# A minibinder against the Brassicaceae protein AT4G23670

Target sequence: MATSGTYVTEVPLKGSAEKHYKSWKSENHVFADAIGHHIQNVVVHEGEHDSHGSIRSWDYTYDGKKEMFKEKREIDDENKTLTKRGLDGHVMEHLKVFDIIYEFIPKSEDSCVCKITMIWEKRNDDFPEPSGYMKFVKQMVVDIEGHVNKA

Starting minibinder: MYDVEVHFRRDEEGRPVIVVEVFDDRGRLVKEEVYRFRRPVSPEERREALRRLRRLIEEYLSGSVDRMIEAIDAWLRRN

This is the structural model for those sequences.
Amino acid sequence: MATSGTYVTEVPLKGSAEKHYKSWKSENHVFADAIGHHIQNVVVHEGEHDSHGSIRSWDYTYDGKKEMFKEKREIDDENKTLTKRGLDGHVMEHLKVFDIIYEFIPKSEDSCVCKITMIWEKRNDDFPEPSGYMKFVKQMVVDIEGHVNKA
Amino acid sequence: MYDVEVHFRRDEEGRPVIVVEVFDDRGRLVKEEVYRFRRPVSPEERREALRRLRRLIEEYLSGSVDRMIEAIDAWLRRN
Repeated sequence: MATSGTYVTEVPLKGSAEKHYKSWKSENHVFADAIGHHIQNVVVHEGEHDSHGSIRSWDYTYDGKKEMFKEKREIDDENKTLTKRGLDGHVMEHLKVFDIIYEFIPKSEDSCVCKITMIWEKRNDDFPEPSGYMKFVKQMVVDIEGHVNKA
Repeated sequence: MYDVEVHFRRDEEGRPVIVVEVFDDRGRLVKEEVYRFRRPVSPEERREALRRLRRLIEEYLSGSVDRMIEAIDAWLRRN
């Protein structure tokens, strides 16, 4: 049974890479309104809300349960890539590494792909792999697509 | 429409493992292939794995699979 690993998937999206990247980088404050059944709150603790090195926490519902995740944000505007480096939260009770990378890759002027990379390491071999969180994140990307395309 | 996930792992002995899982539009697992490698991964093993993985992923994804193959290649080169 693996104690660490990386998951990679791609989610095809309607809407430009630029619009999707802007939403995920700069517009987290509207996520609770857009997908409130998944995301209840986002709080920026350090730095600017759209800046590299900022720290924020997410209150969300996972598998019917309320959880919190705190992350340090890395921003790469050139590659439209946003990274969440896990610092704390319910998922970190079982994982000592939990990082999520979103890259928005143009396909056309009105379509893109979100490449999602999830890097994880268990604190203990007995804990389950976090594959359910990949499904959760993929669903978030699909749900935010609806919001992005209405703008 | 199919959803393809690539998993990069190491087994208990530190050997590289790649798992490809394919899910249908209802979230059901319809295909799983496991690729196990010796350490270090030889160029011959890498080329054969890339060929097989490209064929597999192309069967299920309608768009380009180049980025997934590049990620697999990079990971195998590090192992």

All structures here are predicted, and every change in binding is computed from them rather than measured.

## The binder's first strand and its neighbors

Step 1 is F8L. Binder Phe8 forms a backbone hydrogen bond with target Thr6 and rests against target Thr6 and Val8. Placed in the starting design, F8L unfavorably shifts predicted binding. The variant has no reliable modelled placement, so poorer packing by the smaller leucine is only a possible explanation.

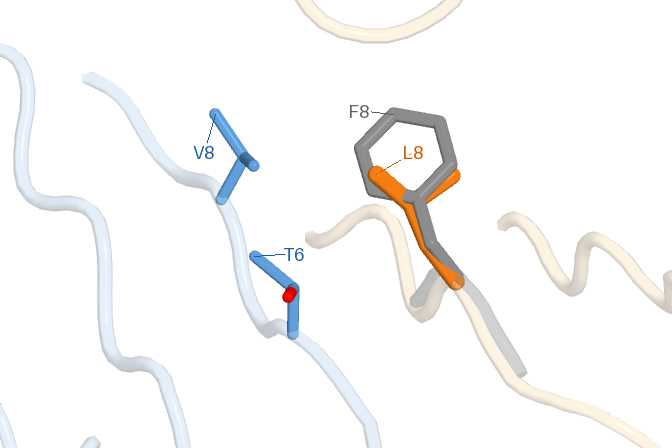
F8L beside target Thr6 and Val8, with the old side chain gray, the new one orange and target residues blue. The close-ups each come from a single predicted structure, whose polar contacts are dashed; only those that persist from model to model count as bonds in the text.

Step 2 is V4N/R67K. Binder Val4 hydrogen-bonds through its backbone to target Thr9, while Arg67, on the binder's second helix, forms a salt bridge with target Glu10 and touches target Ile105. The predicted outcome is a less stable complex. No dependable structure emerges, and neither substitution can be singled out.

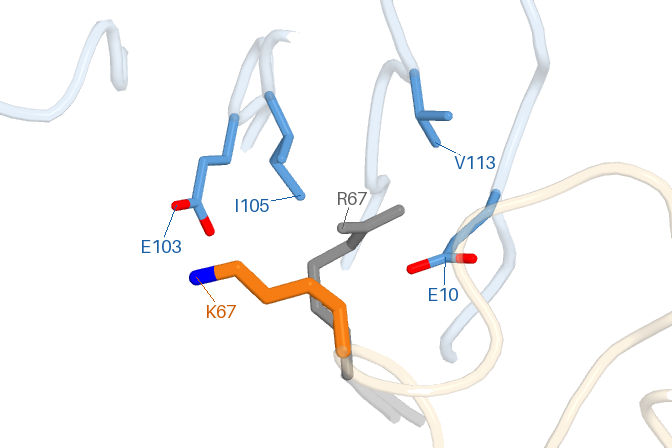
R67K with target Glu10, Glu103, Ile105 and Val113.

Step 3 is E5D/R9N. Binder Glu5 lies against target Met134 and pairs with target Lys138; binder Arg9 touches target Ala2 and pairs with target Glu129. With E5D/R9N, the modelled association seems to deteriorate sharply. The binding geometry is uncertain, though the shorter side chains may fall short of their partners.

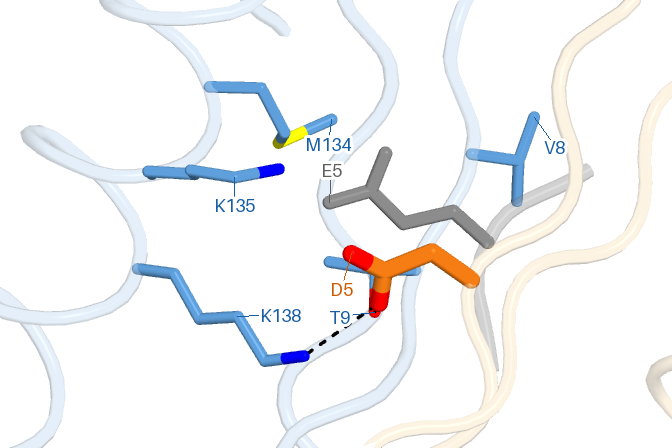
E5D with target Val8, Thr9, Met134, Lys135 and Lys138.

Step 4 is V4L, at the binder valine whose backbone bonds to target Thr9. What V4L does, basically, is leave predicted binding as it was, so it is not kept. The bond persists, as suits a main-chain contact. Binder Ser62, Ser64 and Met68 gain contacts with target Pro12, Glu10 and Val8, respectively, to no evident benefit.

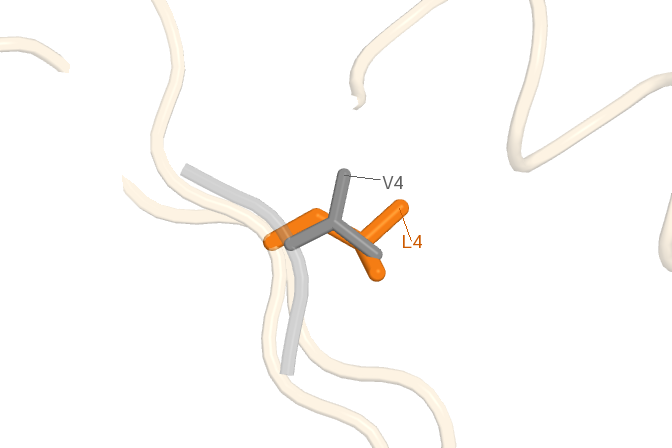
V4L, with no target residue near enough to be drawn.

Step 5 is H7I/E12D. Binder His7 sits against target Tyr7, and Glu12, in the binder loop after the strand, grazes target Met1. This variant is predicted to perform worse than the working design, which is still the starting sequence. It cannot be placed with confidence; losing a ring beside the tyrosine is one possible cost.

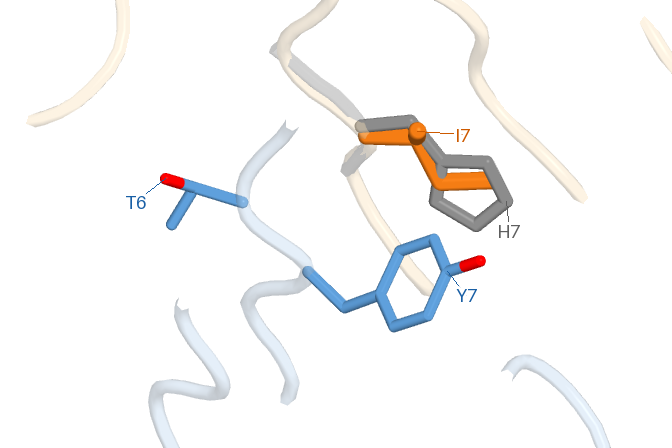
H7I beside target Thr6 and Tyr7.

## Helix and strand contacts along the target's N-terminal strand

Step 6 is E12R/M68F. Binder Glu12 only brushes target Met1, and Met68, on the binder's second helix, touches target Thr9. Placed in the working design, the pair shifts predicted binding favorably by a large margin, and both are carried forward. Phe68 now spans target Val8, Thr9 and Glu10, while Arg12 just reaches target Asp125. A broad ring may cover the strand better, and a positive loop may suit its acidic neighbor, but the two effects cannot be separated.

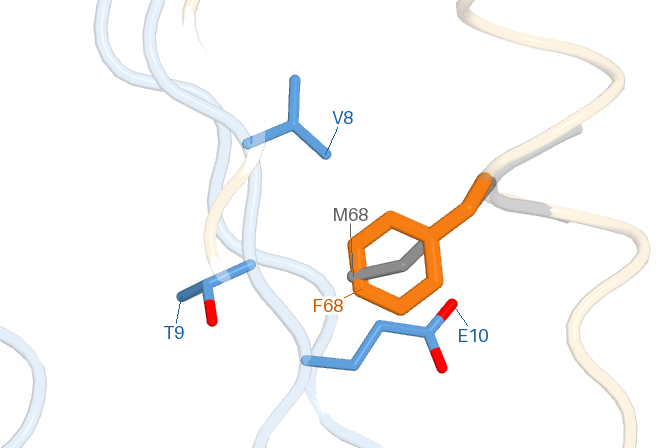
M68F with target Val8, Thr9 and Glu10.

Step 7 is R9E, reversing the charge of a binder residue that forms a salt bridge with target Glu129. The computed outcome is a more stable complex, and R9E joins the working design. Binder Glu9 now sits near the like charge of target Glu129, and binder Glu5 gains a contact with target Thr9. Trading attraction for repulsion would normally hurt, so the contacts do not readily explain this gain.

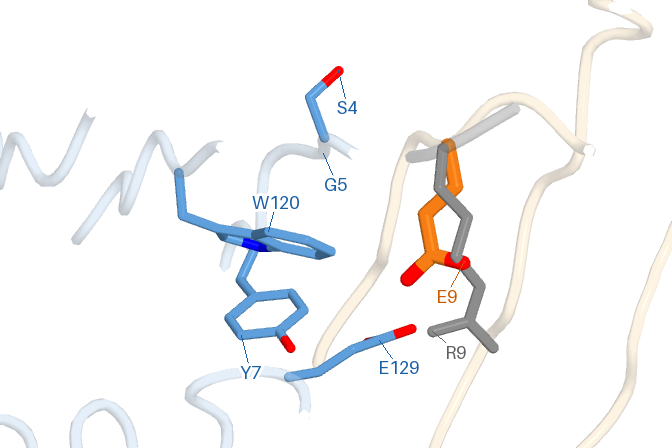
R9E among target Ser4, Gly5, Tyr7, Trp120 and Glu129.

Step 8 is H7L/F8L, replacing the binder rings that lie against target Tyr7 and against target Thr6 and Val8. With both leucines, the predicted association seems to deteriorate. Leu7 still touches target Tyr7, and Leu8 keeps target Thr6 but loses Val8. Binder Glu5 also loses target Thr9. Thinner packing may outweigh the gains, which include backbone bonds from binder Arg10 to target Thr3 and Ser4.

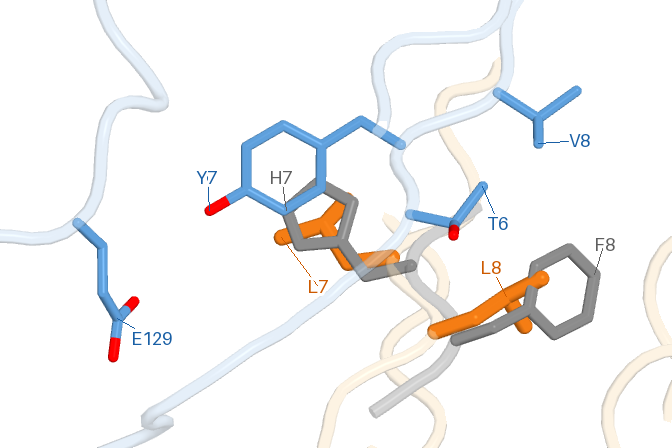
H7L/F8L with target Thr6, Tyr7, Val8 and Glu129.

## The two ends of the binder's first strand

Step 9 is M1L/D3I. Binder Met1 and Asp3 make only glancing contact with target Pro12 and Lys138, respectively. In essence, the pair reduces predicted binding. Leu1 settles against target Pro12 and Ile3 against target Met134, but the binder sits differently. Removing an acid near the lysine, or adding hydrophobic groups, may encourage a poorer arrangement.

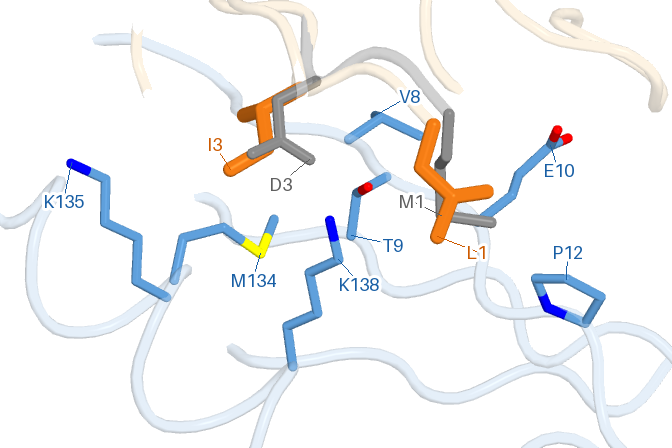
M1L/D3I, with the old binder laid onto the new pose, near target Val8, Thr9, Glu10, Pro12, Met134 and Lys138.

Step 10 is V4R, again at the binder residue whose backbone bonds to target Thr9. Against the target, this variant is expected to perform far worse than the working design. Arg4 keeps the bond and adds a salt bridge to target Glu10. However, binder Glu5 loses its bridge to target Lys138, and binder Phe8 and Arg67 lose their packing against target Thr6 and Ile105. The new arginine may compete with Arg67 for the same acid and disturb the wider interface.

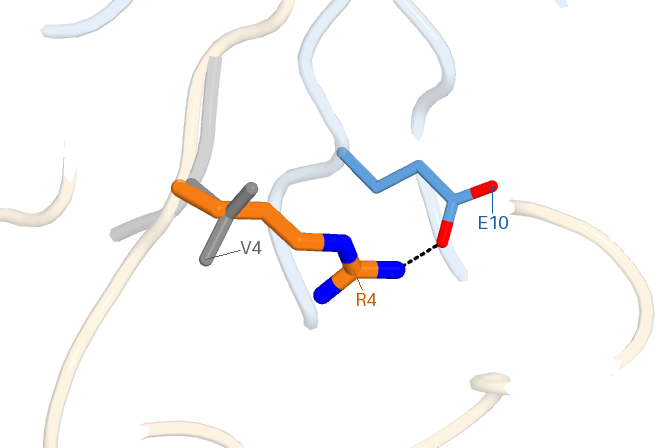
V4R beside target Glu10.

Step 11 is F8L/R10T. Binder Phe8 bonds to the backbone of target Thr6 and covers Thr6 and Val8, whereas binder Arg10 hardly reaches target Ser4. In the working design, F8L/R10T favorably shifts modelled binding, and both are kept. Leu8 retains only the backbone bond. Thr10 pairs its backbone with target Thr3 and Ser4, and binder Arg12 now touches target Thr3 and bonds to the backbones of target Met1 and Asp125.

Threonine favors strands and may help extend the pairing into the loop. Since F8L alone is unfavorable in step 1, R10T is the likelier contributor, although it is never tested alone. Similar bonds at binder position 10 appear in step 8 without a net gain, so the loop contacts may matter too.

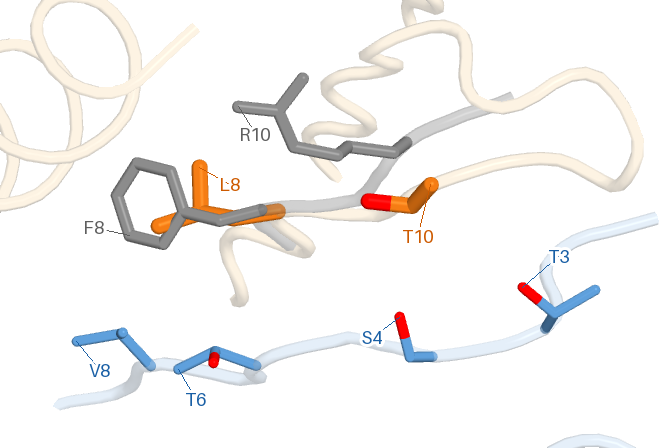
F8L/R10T with target Thr3, Ser4, Thr6 and Val8.

Step 12 is E9V/D11T. Binder Glu9 touches target Ala2 and lies near target Glu129; binder Asp11 skims target Met1, Ala2 and Thr3. The predicted outcome is a complex of about the same stability, and the pair is not adopted. Val9 contacts target Ala2 and Gly5, and Thr11 remains peripheral. Binder Arg12 loses interactions with target Thr3, Asp125 and Asp126, which may offset any relief from charge repulsion.

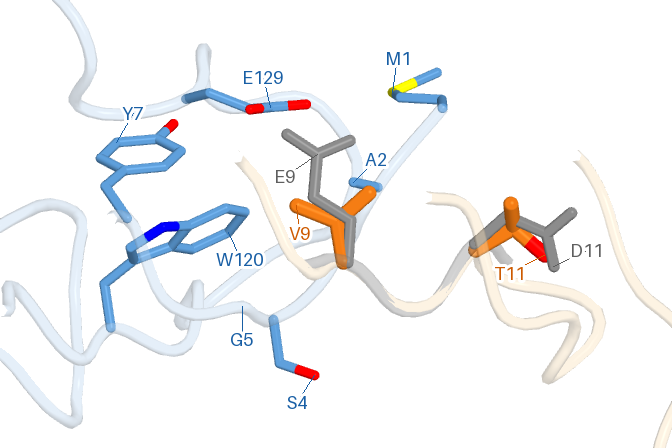
E9V/D11T with target Met1, Ala2, Ser4, Gly5, Tyr7, Trp120 and Glu129.

## The middle of the strand pair and its flanking charges

Step 13 is V6W/H7W. Binder Val6 pairs its backbone with target Val8, and binder His7 leans on target Tyr7. With the two tryptophans, the computed association seems to deteriorate greatly. The binder moves: Trp6 pairs with target Thr6 and lies against target Thr6 and Val8, while Trp7 meets target Ala2. The bulky rings may not fit the original register, meaning the residue-by-residue alignment of the strands.

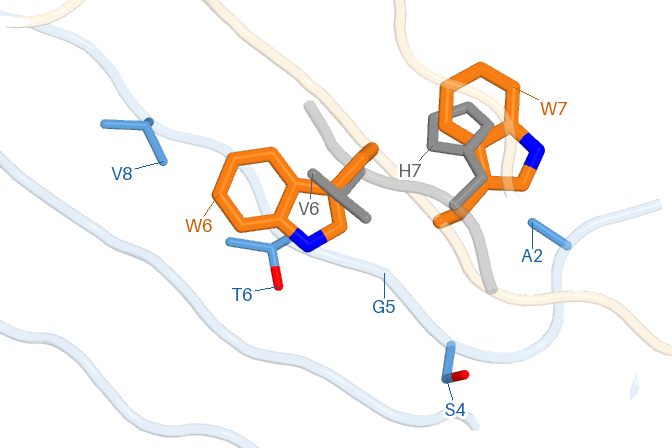
V6W/H7W, with the old binder laid onto the new pose, near target Ala2, Ser4, Gly5, Thr6 and Val8.

Step 14 is E5D/V6M. Binder Glu5 reaches Met134 and Lys138 on a target helix, and binder Val6 pairs with target Val8. What these substitutions do is reduce predicted binding severely. In an altered pose, Asp5 touches target Tyr7 and Met6 pairs with target Thr6. A shorter acid and the loss of valine's strand-favoring branch could each let the register slip.

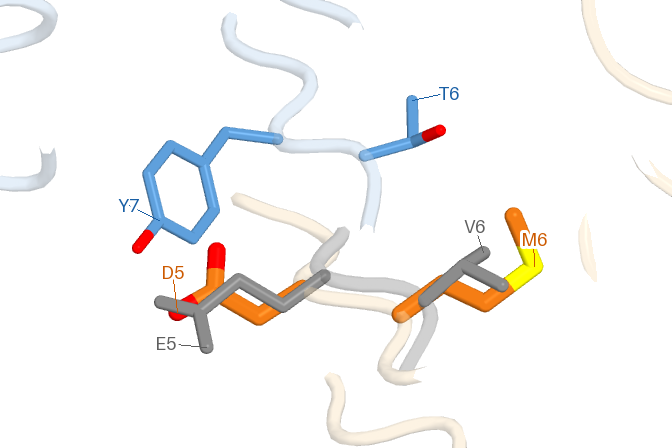
E5D/V6M, with the old binder laid onto the new pose, beside target Thr6 and Tyr7.

Step 15 is V6T, which exchanges a methyl for a hydroxyl on the binder residue paired with target Val8. The variant is predicted to perform far worse than the working design. The binder again shifts, and its new threonine bonds to target Thr6 through both backbone and side chain. Because threonine and valine have nearly the same shape, this single substitution suggests that the position needs to be nonpolar.

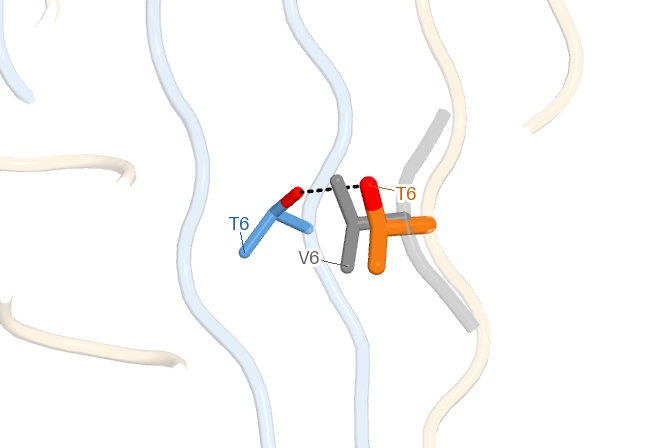
V6T, with the old binder laid onto the new pose, beside target Thr6.

Step 16 is L8F/R67K. Binder Leu8 bonds to the backbone of target Thr6; binder Arg67 bridges to target Glu10 and touches target Ile105. Introduced into the working design, the pair shifts predicted binding very unfavorably. Phe8 regains packing against target Thr6 and Val8, but Lys67 keeps only the Ile105 contact. Binder Glu5 loses target Met134, and binder Thr10 and Arg12 lose backbone bonding to target Thr3 and Met1, in part for Thr10. Lysine may be a poor stand-in for arginine's broad charged group, consistent with step 2, though neither step isolates it.

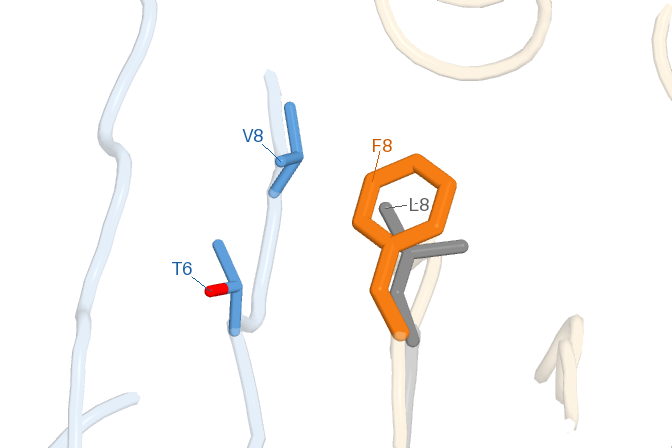
L8F beside target Thr6 and Val8.

Step 17 is E5Y/E9R. Binder Glu5 engages target Met134 and Lys138, and binder Glu9 touches target Ala2 near Glu129. The modelled outcome is a strongly destabilized complex. The binder is repositioned, with Tyr5 against target Tyr7 and Arg9 against target Thr3. Losing the link to the target helix is a plausible cause, and undoing the gain of step 7 may add to it.

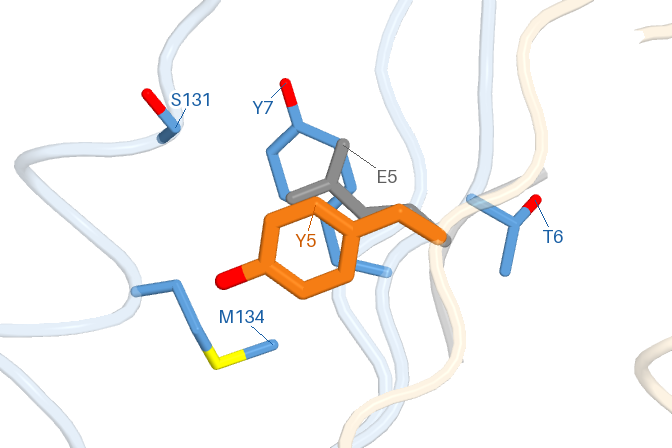
E5Y, with the old binder laid onto the new pose, near target Thr6, Tyr7, Ser131 and Met134.

## The whole interface

The best design is the one from step 11, carrying F8L/R9E/R10T/E12R/M68F. It is predicted to bind far better than the start, and its interface is modelled with confidence.

Final sequence: MYDVEVHLETDREGRPVIVVEVFDDRGRLVKEEVYRFRRPVSPEERREALRRLRRLIEEYLSGSVDRFIEAIDAWLRRN

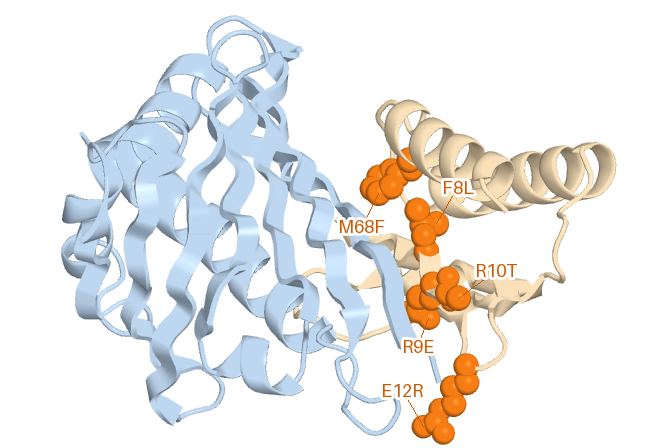
The final complex, with the target pale blue, the binder pale orange and side chains that differ from the start as orange spheres.

The predictions favor a binder strand running antiparallel to the target's N-terminal strand, with binder positions 4, 6, 8, 10 and 12 bonding through their backbones to target Thr9, Val8, Thr6, Ser4/Thr3 and Met1. They favor a small, nonpolar valine at binder position 6, histidine at 7 against target Tyr7, and acids at 3 and 5 facing target Lys138. Leucine at binder position 8 is favored only alongside threonine at 10. Position 4 accepts valine or leucine, and position 9 does better with glutamate than arginine, with valine tolerated alongside D11T.

Beyond the strand, the favored binder has Arg12 near target Asp125 and Asp126, Arg67 paired with target Glu10, and an aromatic Phe68 across target Val8 to Glu10. The predictions disfavor arginine at binder position 4 and threonine at 6, as well as combinations that enlarge Val6 or replace Asp3, Glu5, His7 or Arg67. Every variant modelled in a different pose fares worse, so they favor preserving the strand register over gaining an extra salt bridge or hydrophobic contact.